# Shaping a minibinder against dynein light chain

A phenylalanine sits on a strand of the dynein light chain from Wallemia mellicola, offering a flat, oily ring to an approaching partner. Nearby lie more aromatic rings, a strand edge and a helix bearing lysines. This is the site for a 94-residue minibinder.

Target sequence: MTGNSADDKPKIPKAVIKNVDMSQELQQSAIDITSNALEKYTVEKDIASFIKKEFDRVHGATWHVVVGKSFGSFVTHETNHFIYFYMGTSMAFLIFKSG

Starting binder: SDEIELKRLLGDEDNLPVLVDDDGRVSEAYVKEGEYKGKFYIVTAAVDEKTGKIYKVILIEIDKNGKSKASEVKLDKPLTLEEAKEKVKKVIKQ

All structures and outcomes here come from computation, and none from experiment.

Binder strand 1 starts out paired with the target, Val18 and Val20 making backbone hydrogen bonds to target Val67 and Val65. Every mutation is on the binder, and each candidate is compared with the baseline, the best design so far.

## The binder's sheet and its loops

What happens with Arg8→Leu, Asn15→Phe and Ile58→Pro? Prediction: computed binding goes down, and no reliable pose emerges. Loop residue Arg8 originally rests on target Phe71, Asn15 grazes target Lys69, and Ile58 covers target His64 and Phe96. Proline lacks a backbone NH and may disrupt strand 4, though the three effects cannot be separated.

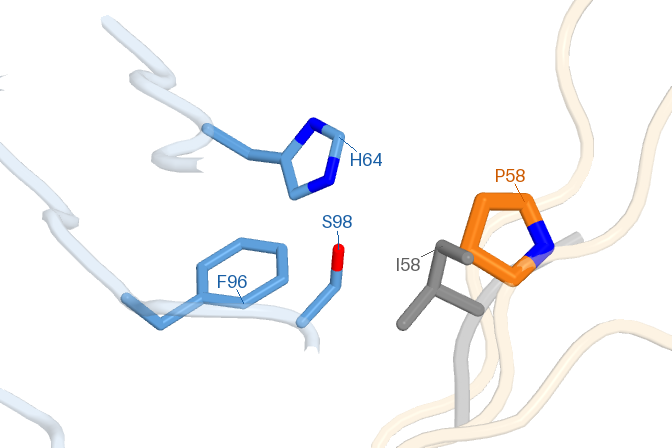
Ile58→Pro beside His64, Phe96 and Ser98, with the old side chain gray, the new one orange and target residues blue. In every panel, a dashed line is a polar contact in that particular model; the description keeps to bonds found in a majority of the models.

How do Asp21→Trp, Phe40→Trp and Asn65→Ser fare? Prediction: the modelled interaction gets weaker, with the binder's placement uncertain. Asp21 only brushes the target and the other two make no steady contact, so the contacts leave this unexplained.

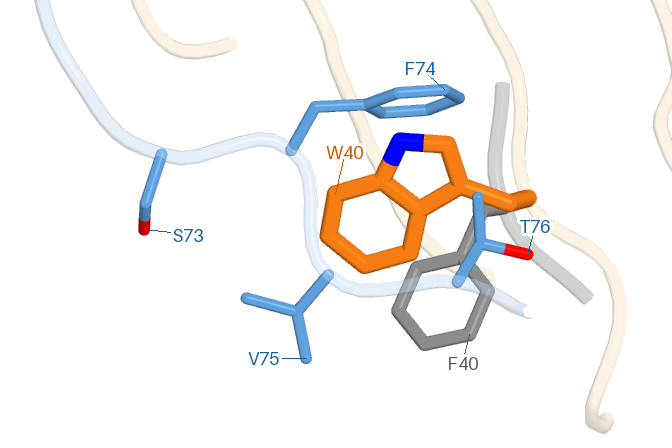
Phe40→Trp near target Ser73, Phe74, Val75 and Thr76.

What about Pro17→Trp alone, on strand 1? Prediction: it is expected to be harmful. Proline lightly touches target Val66, Val67 and Gly68, while tryptophan yields no dependable pose. Its double ring may be too bulky beside the paired strands.

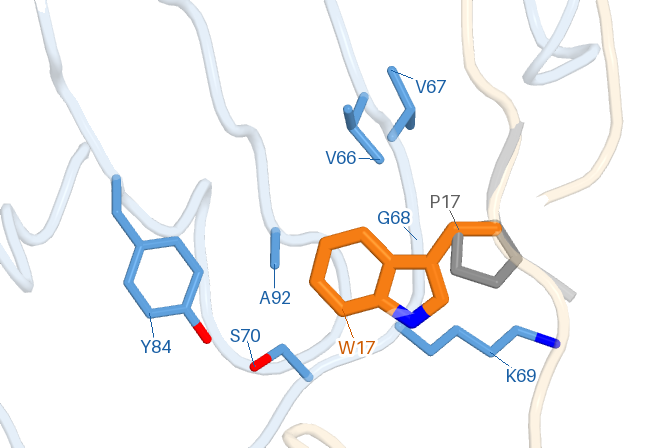
Pro17→Trp by the target stretch from Val66 to Ser70.

What follows from Glu33→Pro, Ile60→Gly and Ser68→Met? Prediction: computed binding falls, leaving the arrangement unresolved. In the baseline, Glu33 skims target Phe74, Ile60 lies against target Phe82 and Phe96, and Ser68 also meets that Phe82. Glycine strips away a hydrophobic side chain bridging two rings, one plausible cost among three.

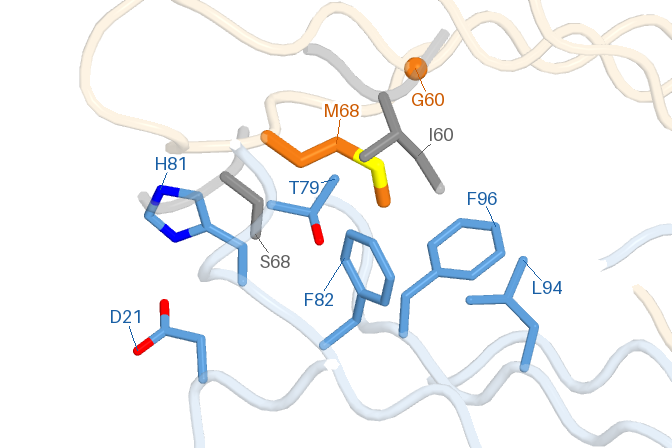
Ser68→Met and Ile60→Gly near target Phe82, Leu94 and Phe96.

## The strand edge and target Phe82

What does the loop mutation Asp22→Phe do? Prediction: the modelled interaction gets much weaker, and the binder finds no settled position. Asp22 leans on target His64 and hydrogen-bonds through its backbone to target Lys52. A small acidic side chain probably suits this lysine's surroundings and the loop's shape better than an oily ring.

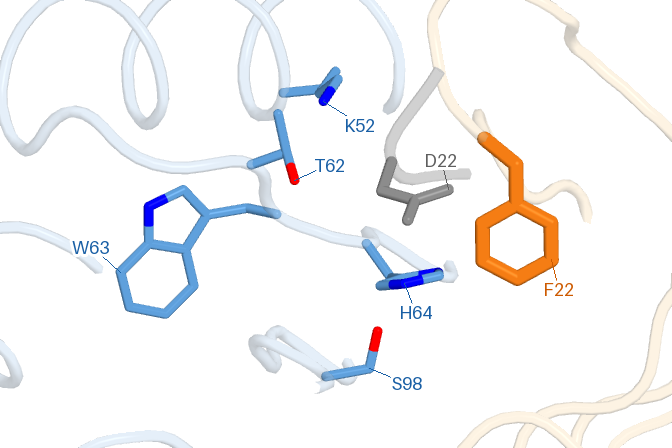
Asp22→Phe overlaid on the baseline pose, near target Lys52, Trp63 and His64.

And Pro17→His with Val20→Tyr? Prediction: the pair is expected to impair binding severely, giving no trustworthy pose. Beyond its backbone pairing, Val20 nestles against Ala48 and Lys52 of the target helix. Tyrosine may not fit there, although His17 could contribute too.

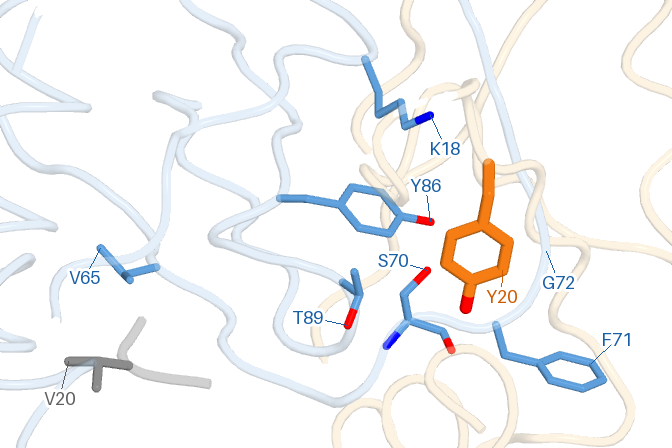
Val20→Tyr overlaid on the baseline pose, with target residues including Val65 and Phe71.

How does Ser68→Ala, on strand 5, compare? Prediction: computed binding goes up, and this candidate becomes the baseline. Both side chains sit against target Phe82. Dropping the hydroxyl likely gives that ring a better nonpolar neighbour without adding bulk.

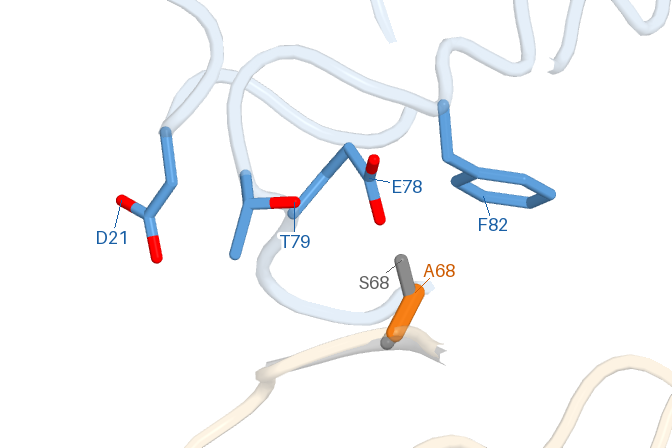
Ser68→Ala beside target Thr79 and Phe82.

What comes of Pro17→Leu, Thr44→Val and Ala68→Leu? Prediction: together they are expected to be very harmful. Leu17 settles onto target Val66 and Gly68, and Leu68 adds target Thr79 to its Phe82 contact. However, position 44 loses target Phe96, and binder Ile62 loses target Phe82. The larger side chains may push their neighbours out of place.

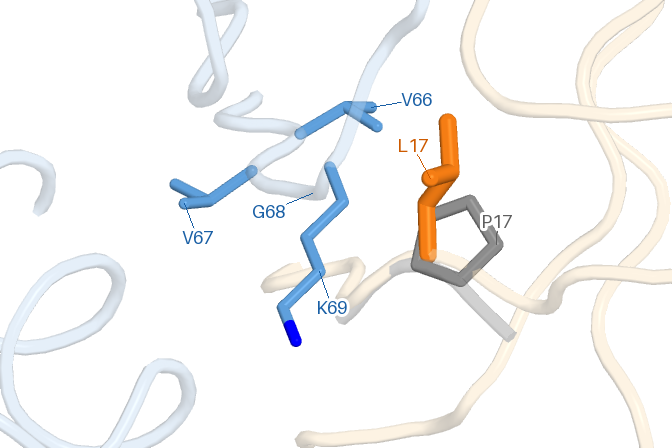
Pro17→Leu alongside target Val66, Val67, Gly68 and Lys69.

## Around target Phe71 and His64

Where do Leu10→Val, Asp21→Glu and Phe40→Pro lead? Prediction: computed binding drops sharply, without a credible pose. In this baseline, Leu10 touches target Ser70 and Tyr84, and Phe40 meets target Phe74. Valine shortens one contact residue, while proline removes a ring and may distort strand 3.

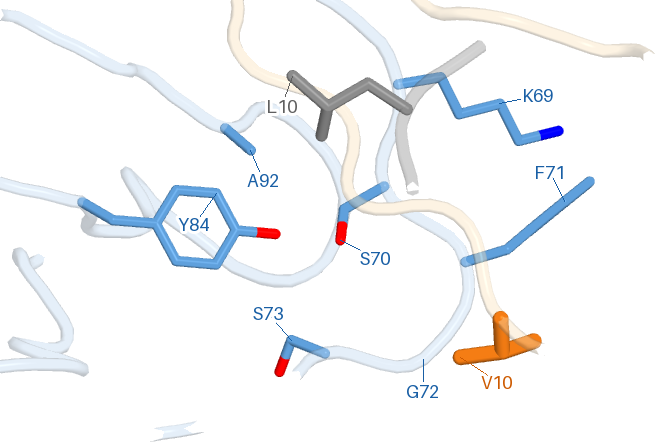
Leu10→Val overlaid on the baseline pose, near target Ser70, Phe71 and Tyr84.

What does Pro17→Ala do by itself? Prediction: the modelled interaction gets weaker. The binder shifts, bringing Ala17, Val31 and Glu33 onto target Phe71, and Ile42 onto target Leu94. In exchange, Gly11 loses its backbone bond to target Lys69, Leu19 leaves target Val66, and Thr44 leaves target Phe96. The gains apparently fail to cover the losses.

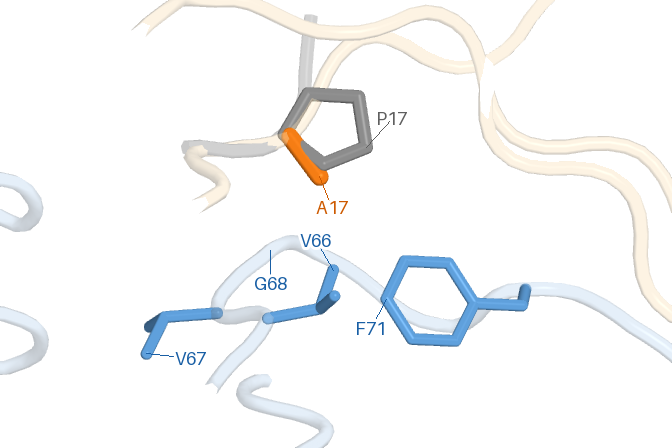
Pro17→Ala with target Val66, Val67, Gly68 and Phe71.

How about Asp21→Gln, Asp22→Asn and Ile60→Val? Prediction: the set is expected to impair binding greatly, and docking becomes uncertain. Two negative charges disappear near target Lys52, and the side chain spanning target Phe82 and Phe96 shrinks. Either could matter.

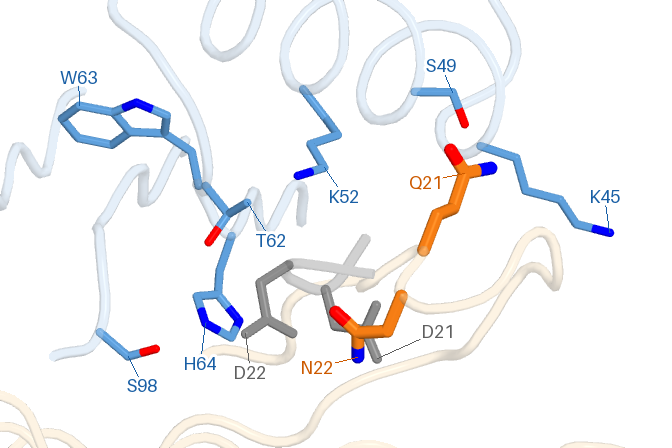
Asp22→Asn and Asp21→Gln overlaid on the baseline pose, near target Lys52, Trp63 and His64.

What is the effect of Asp22→Glu, Ile58→Tyr and Ala70→Pro? Prediction: computed binding goes far down, with no clear pose. All three replace contact residues. Ala70 touches target Phe96 and Ser98 and shares a backbone hydrogen bond with target Gly99, an arrangement proline could upset.

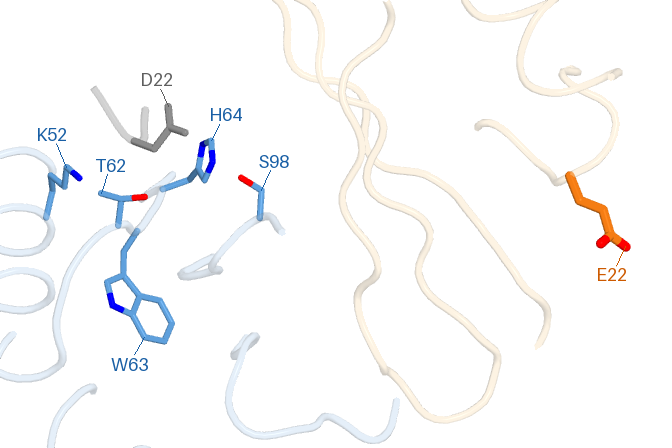
Asp22→Glu overlaid on the baseline pose, beside target Lys52, Thr62 and His64.

## Strand 3 and the aromatic surface

What if Pro17→Ala comes with Glu33→Thr and Ile42→Leu? Prediction: the combination is expected to improve binding, and all three carry forward. Ala17 reaches target Phe71, Thr33 just brushes it, and position 42 trades target Phe82 for Phe74 and Leu94. Thr44 slips off target Phe96. Since Ala17 alone is unfavorable, one or both companions seem to make the difference, perhaps through leucine's fit on that oily surface.

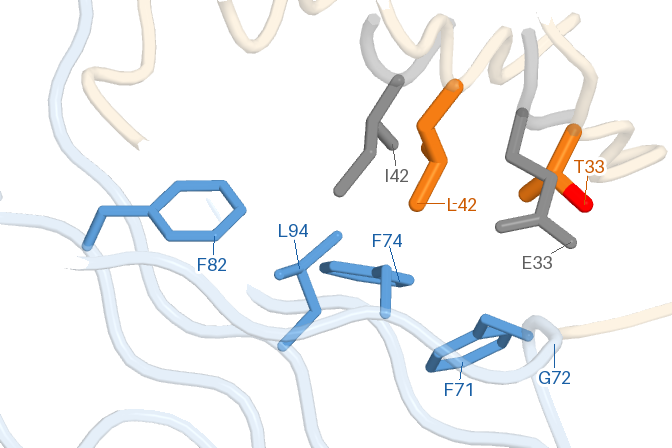
Ile42→Leu and Glu33→Thr near target Phe71, Phe74, Phe82 and Leu94.

How do Phe40→Met and Leu42→Phe perform? Prediction: the modelled interaction weakens substantially. Met40 moves to target Val75, and Phe42 lies on target Phe82, Tyr84 and Leu94. Both positions abandon target Phe74, suggesting that covering this ring is worth more than the new contacts.

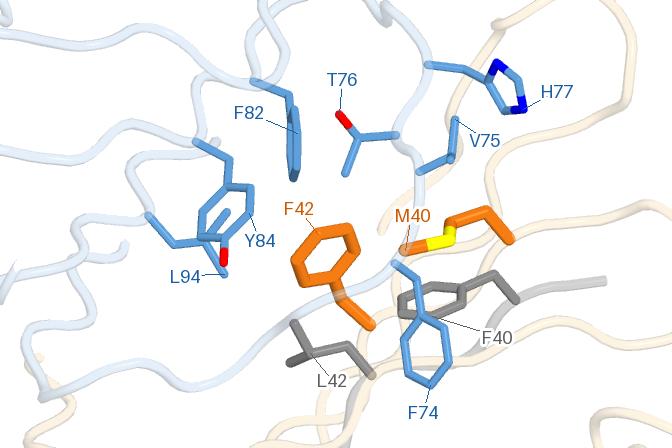
Leu42→Phe and Phe40→Met among target Phe74, Val75, Phe82, Tyr84 and Leu94.

What happens with Ala17→Lys, Asp22→Glu and Val26→Ile? Prediction: computed binding declines steeply. Glu22 keeps the aspartate's contacts, Ile26 stays on target Lys45, and Lys17 adds target Val66, Gly68 and Lys69. Repulsion between Lys17 and that Lys69 is possible, but the contacts show no obvious loss.

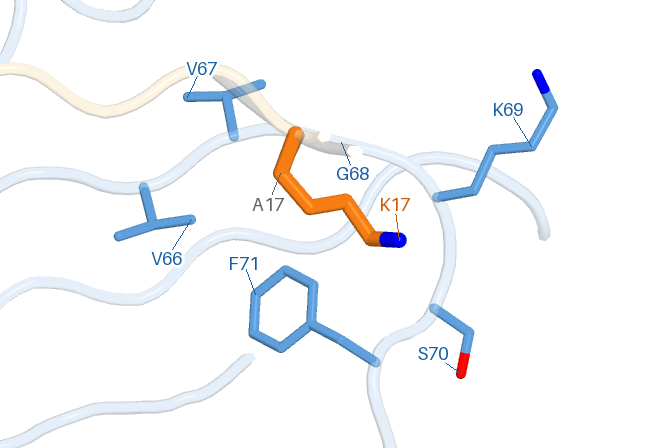
Ala17→Lys along the target segment from Val66 to Phe71.

And Asp12→Ser with Thr44→Ile? Prediction: the pair is expected to be helpful, and it joins the baseline. Thr44 merely grazes target Val66, whereas Ile44 lies against target Phe96, plausibly because it is longer and wholly nonpolar. Position 12 makes no steady contact before or after, though an indirect contribution remains possible.

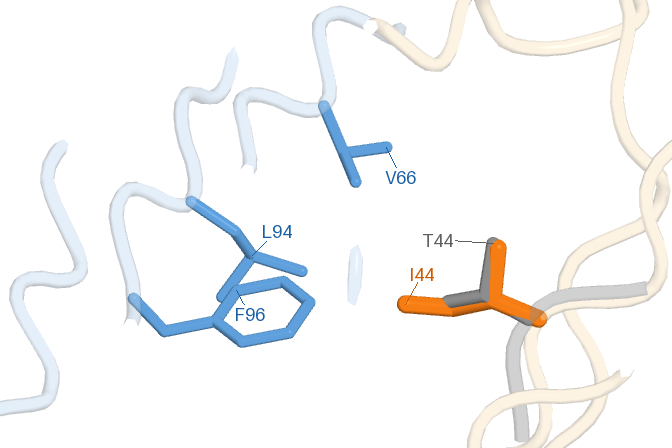
Thr44→Ile with target Val66, Leu94 and Phe96.

## Strand 4 and target Phe96

What do Asp22→Tyr and Ile60→Phe bring? Prediction: the modelled interaction becomes far weaker. The old contacts persist, with Tyr22 adding target Thr62 and Phe60 adding target Leu94. Contacts alone do not explain the decline, which might reflect crowding or the lost charge.

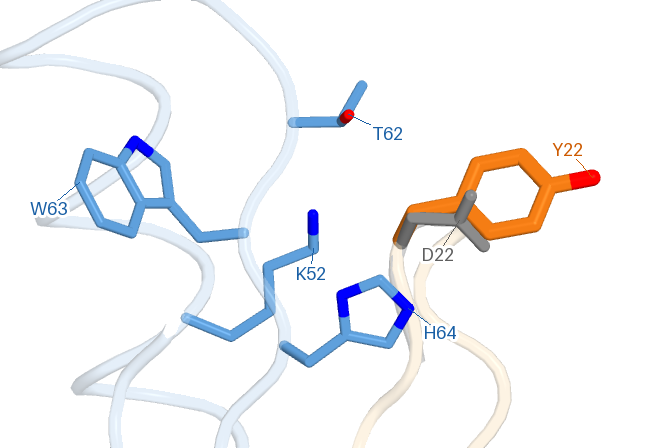
Asp22→Tyr near target Lys52, Thr62, Trp63 and His64.

What if Ile60→Phe instead accompanies Val26→Ser and Phe40→Tyr? Prediction: this is expected to be strongly harmful. Ser26 and Phe60 keep their partners, but Tyr40 leaves target Phe74 as Thr33 arrives there. Binder Ile58, Ala68 and Ala70 lose target His64, Phe82 and Phe96, respectively. The ring at 60 may prop the surfaces apart.

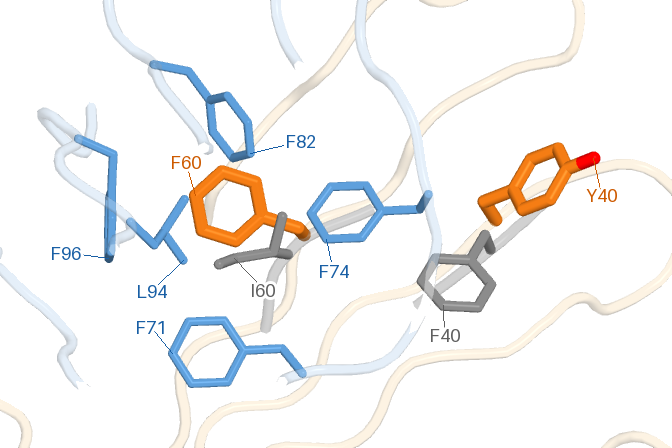
Ile60→Phe and Phe40→Tyr with target Phe71, Phe74, Phe82 and Phe96.

How do Asp22→His and Ile58→Thr turn out? Prediction: computed binding goes down a long way, and no convincing pose remains. Both original residues touch target His64. Histidine removes the acid, while threonine offers less hydrophobic surface to target Phe96.

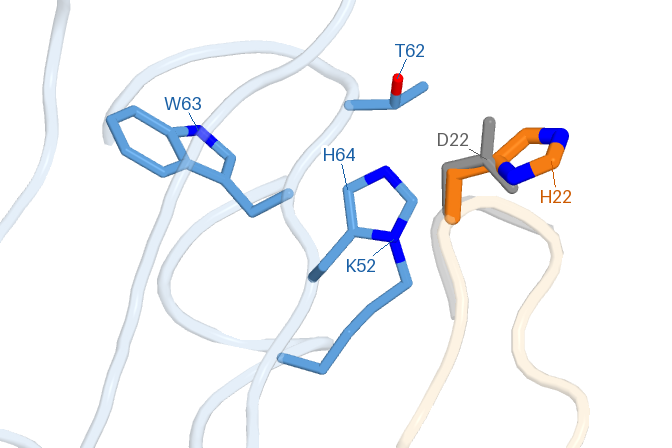
Asp22→His beside target Lys52, Thr62, Trp63 and His64.

## What this target wants

The best design carries Asp12→Ser, Pro17→Ala, Glu33→Thr, Ile42→Leu, Thr44→Ile and Ser68→Ala. Its predicted binding is far better than the start's, with a confidently modelled interface.

Final binder: SDEIELKRLLGSEDNLAVLVDDDGRVSEAYVKTGEYKGKFYLVIAAVDEKTGKIYKVILIEIDKNGKAKASEVKLDKPLTLEEAKEKVKKVIKQ

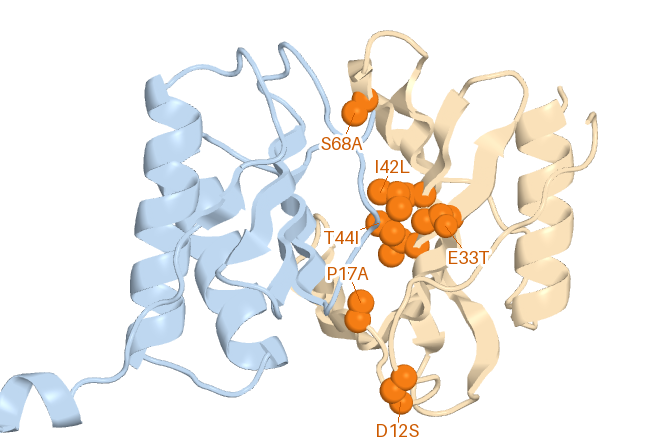
The final complex, with the target pale blue, the binder pale orange and side chains that differ from the start as orange spheres.

The predictions favor a backbone-paired binder with closely fitted hydrophobic side chains. Binder Val18 and Val20 pair with target Val67 and Val65, while Gly66 and Ala70 bond to the backbone of target His77 and Gly99. Ile44, Ile58 and Ile60 supply branched nonpolar surface for target Phe96. Phe40, Leu42 and Ile62 cover target Phe74, Leu9 and Val31 meet target Phe71, and a small alanine at 68 suits target Phe82.

They also favor keeping Asp22 beside target Lys52 and His64. Every candidate replacing it fares much worse, although only phenylalanine is tested alone. The results argue against bulky residues at binder positions 17, 20 and 60, against shrinking Ile60, and against new prolines in the contacting strands, with the caveat that most of these changes come in groups. Here, extra contacts alone do not mean stronger predicted binding.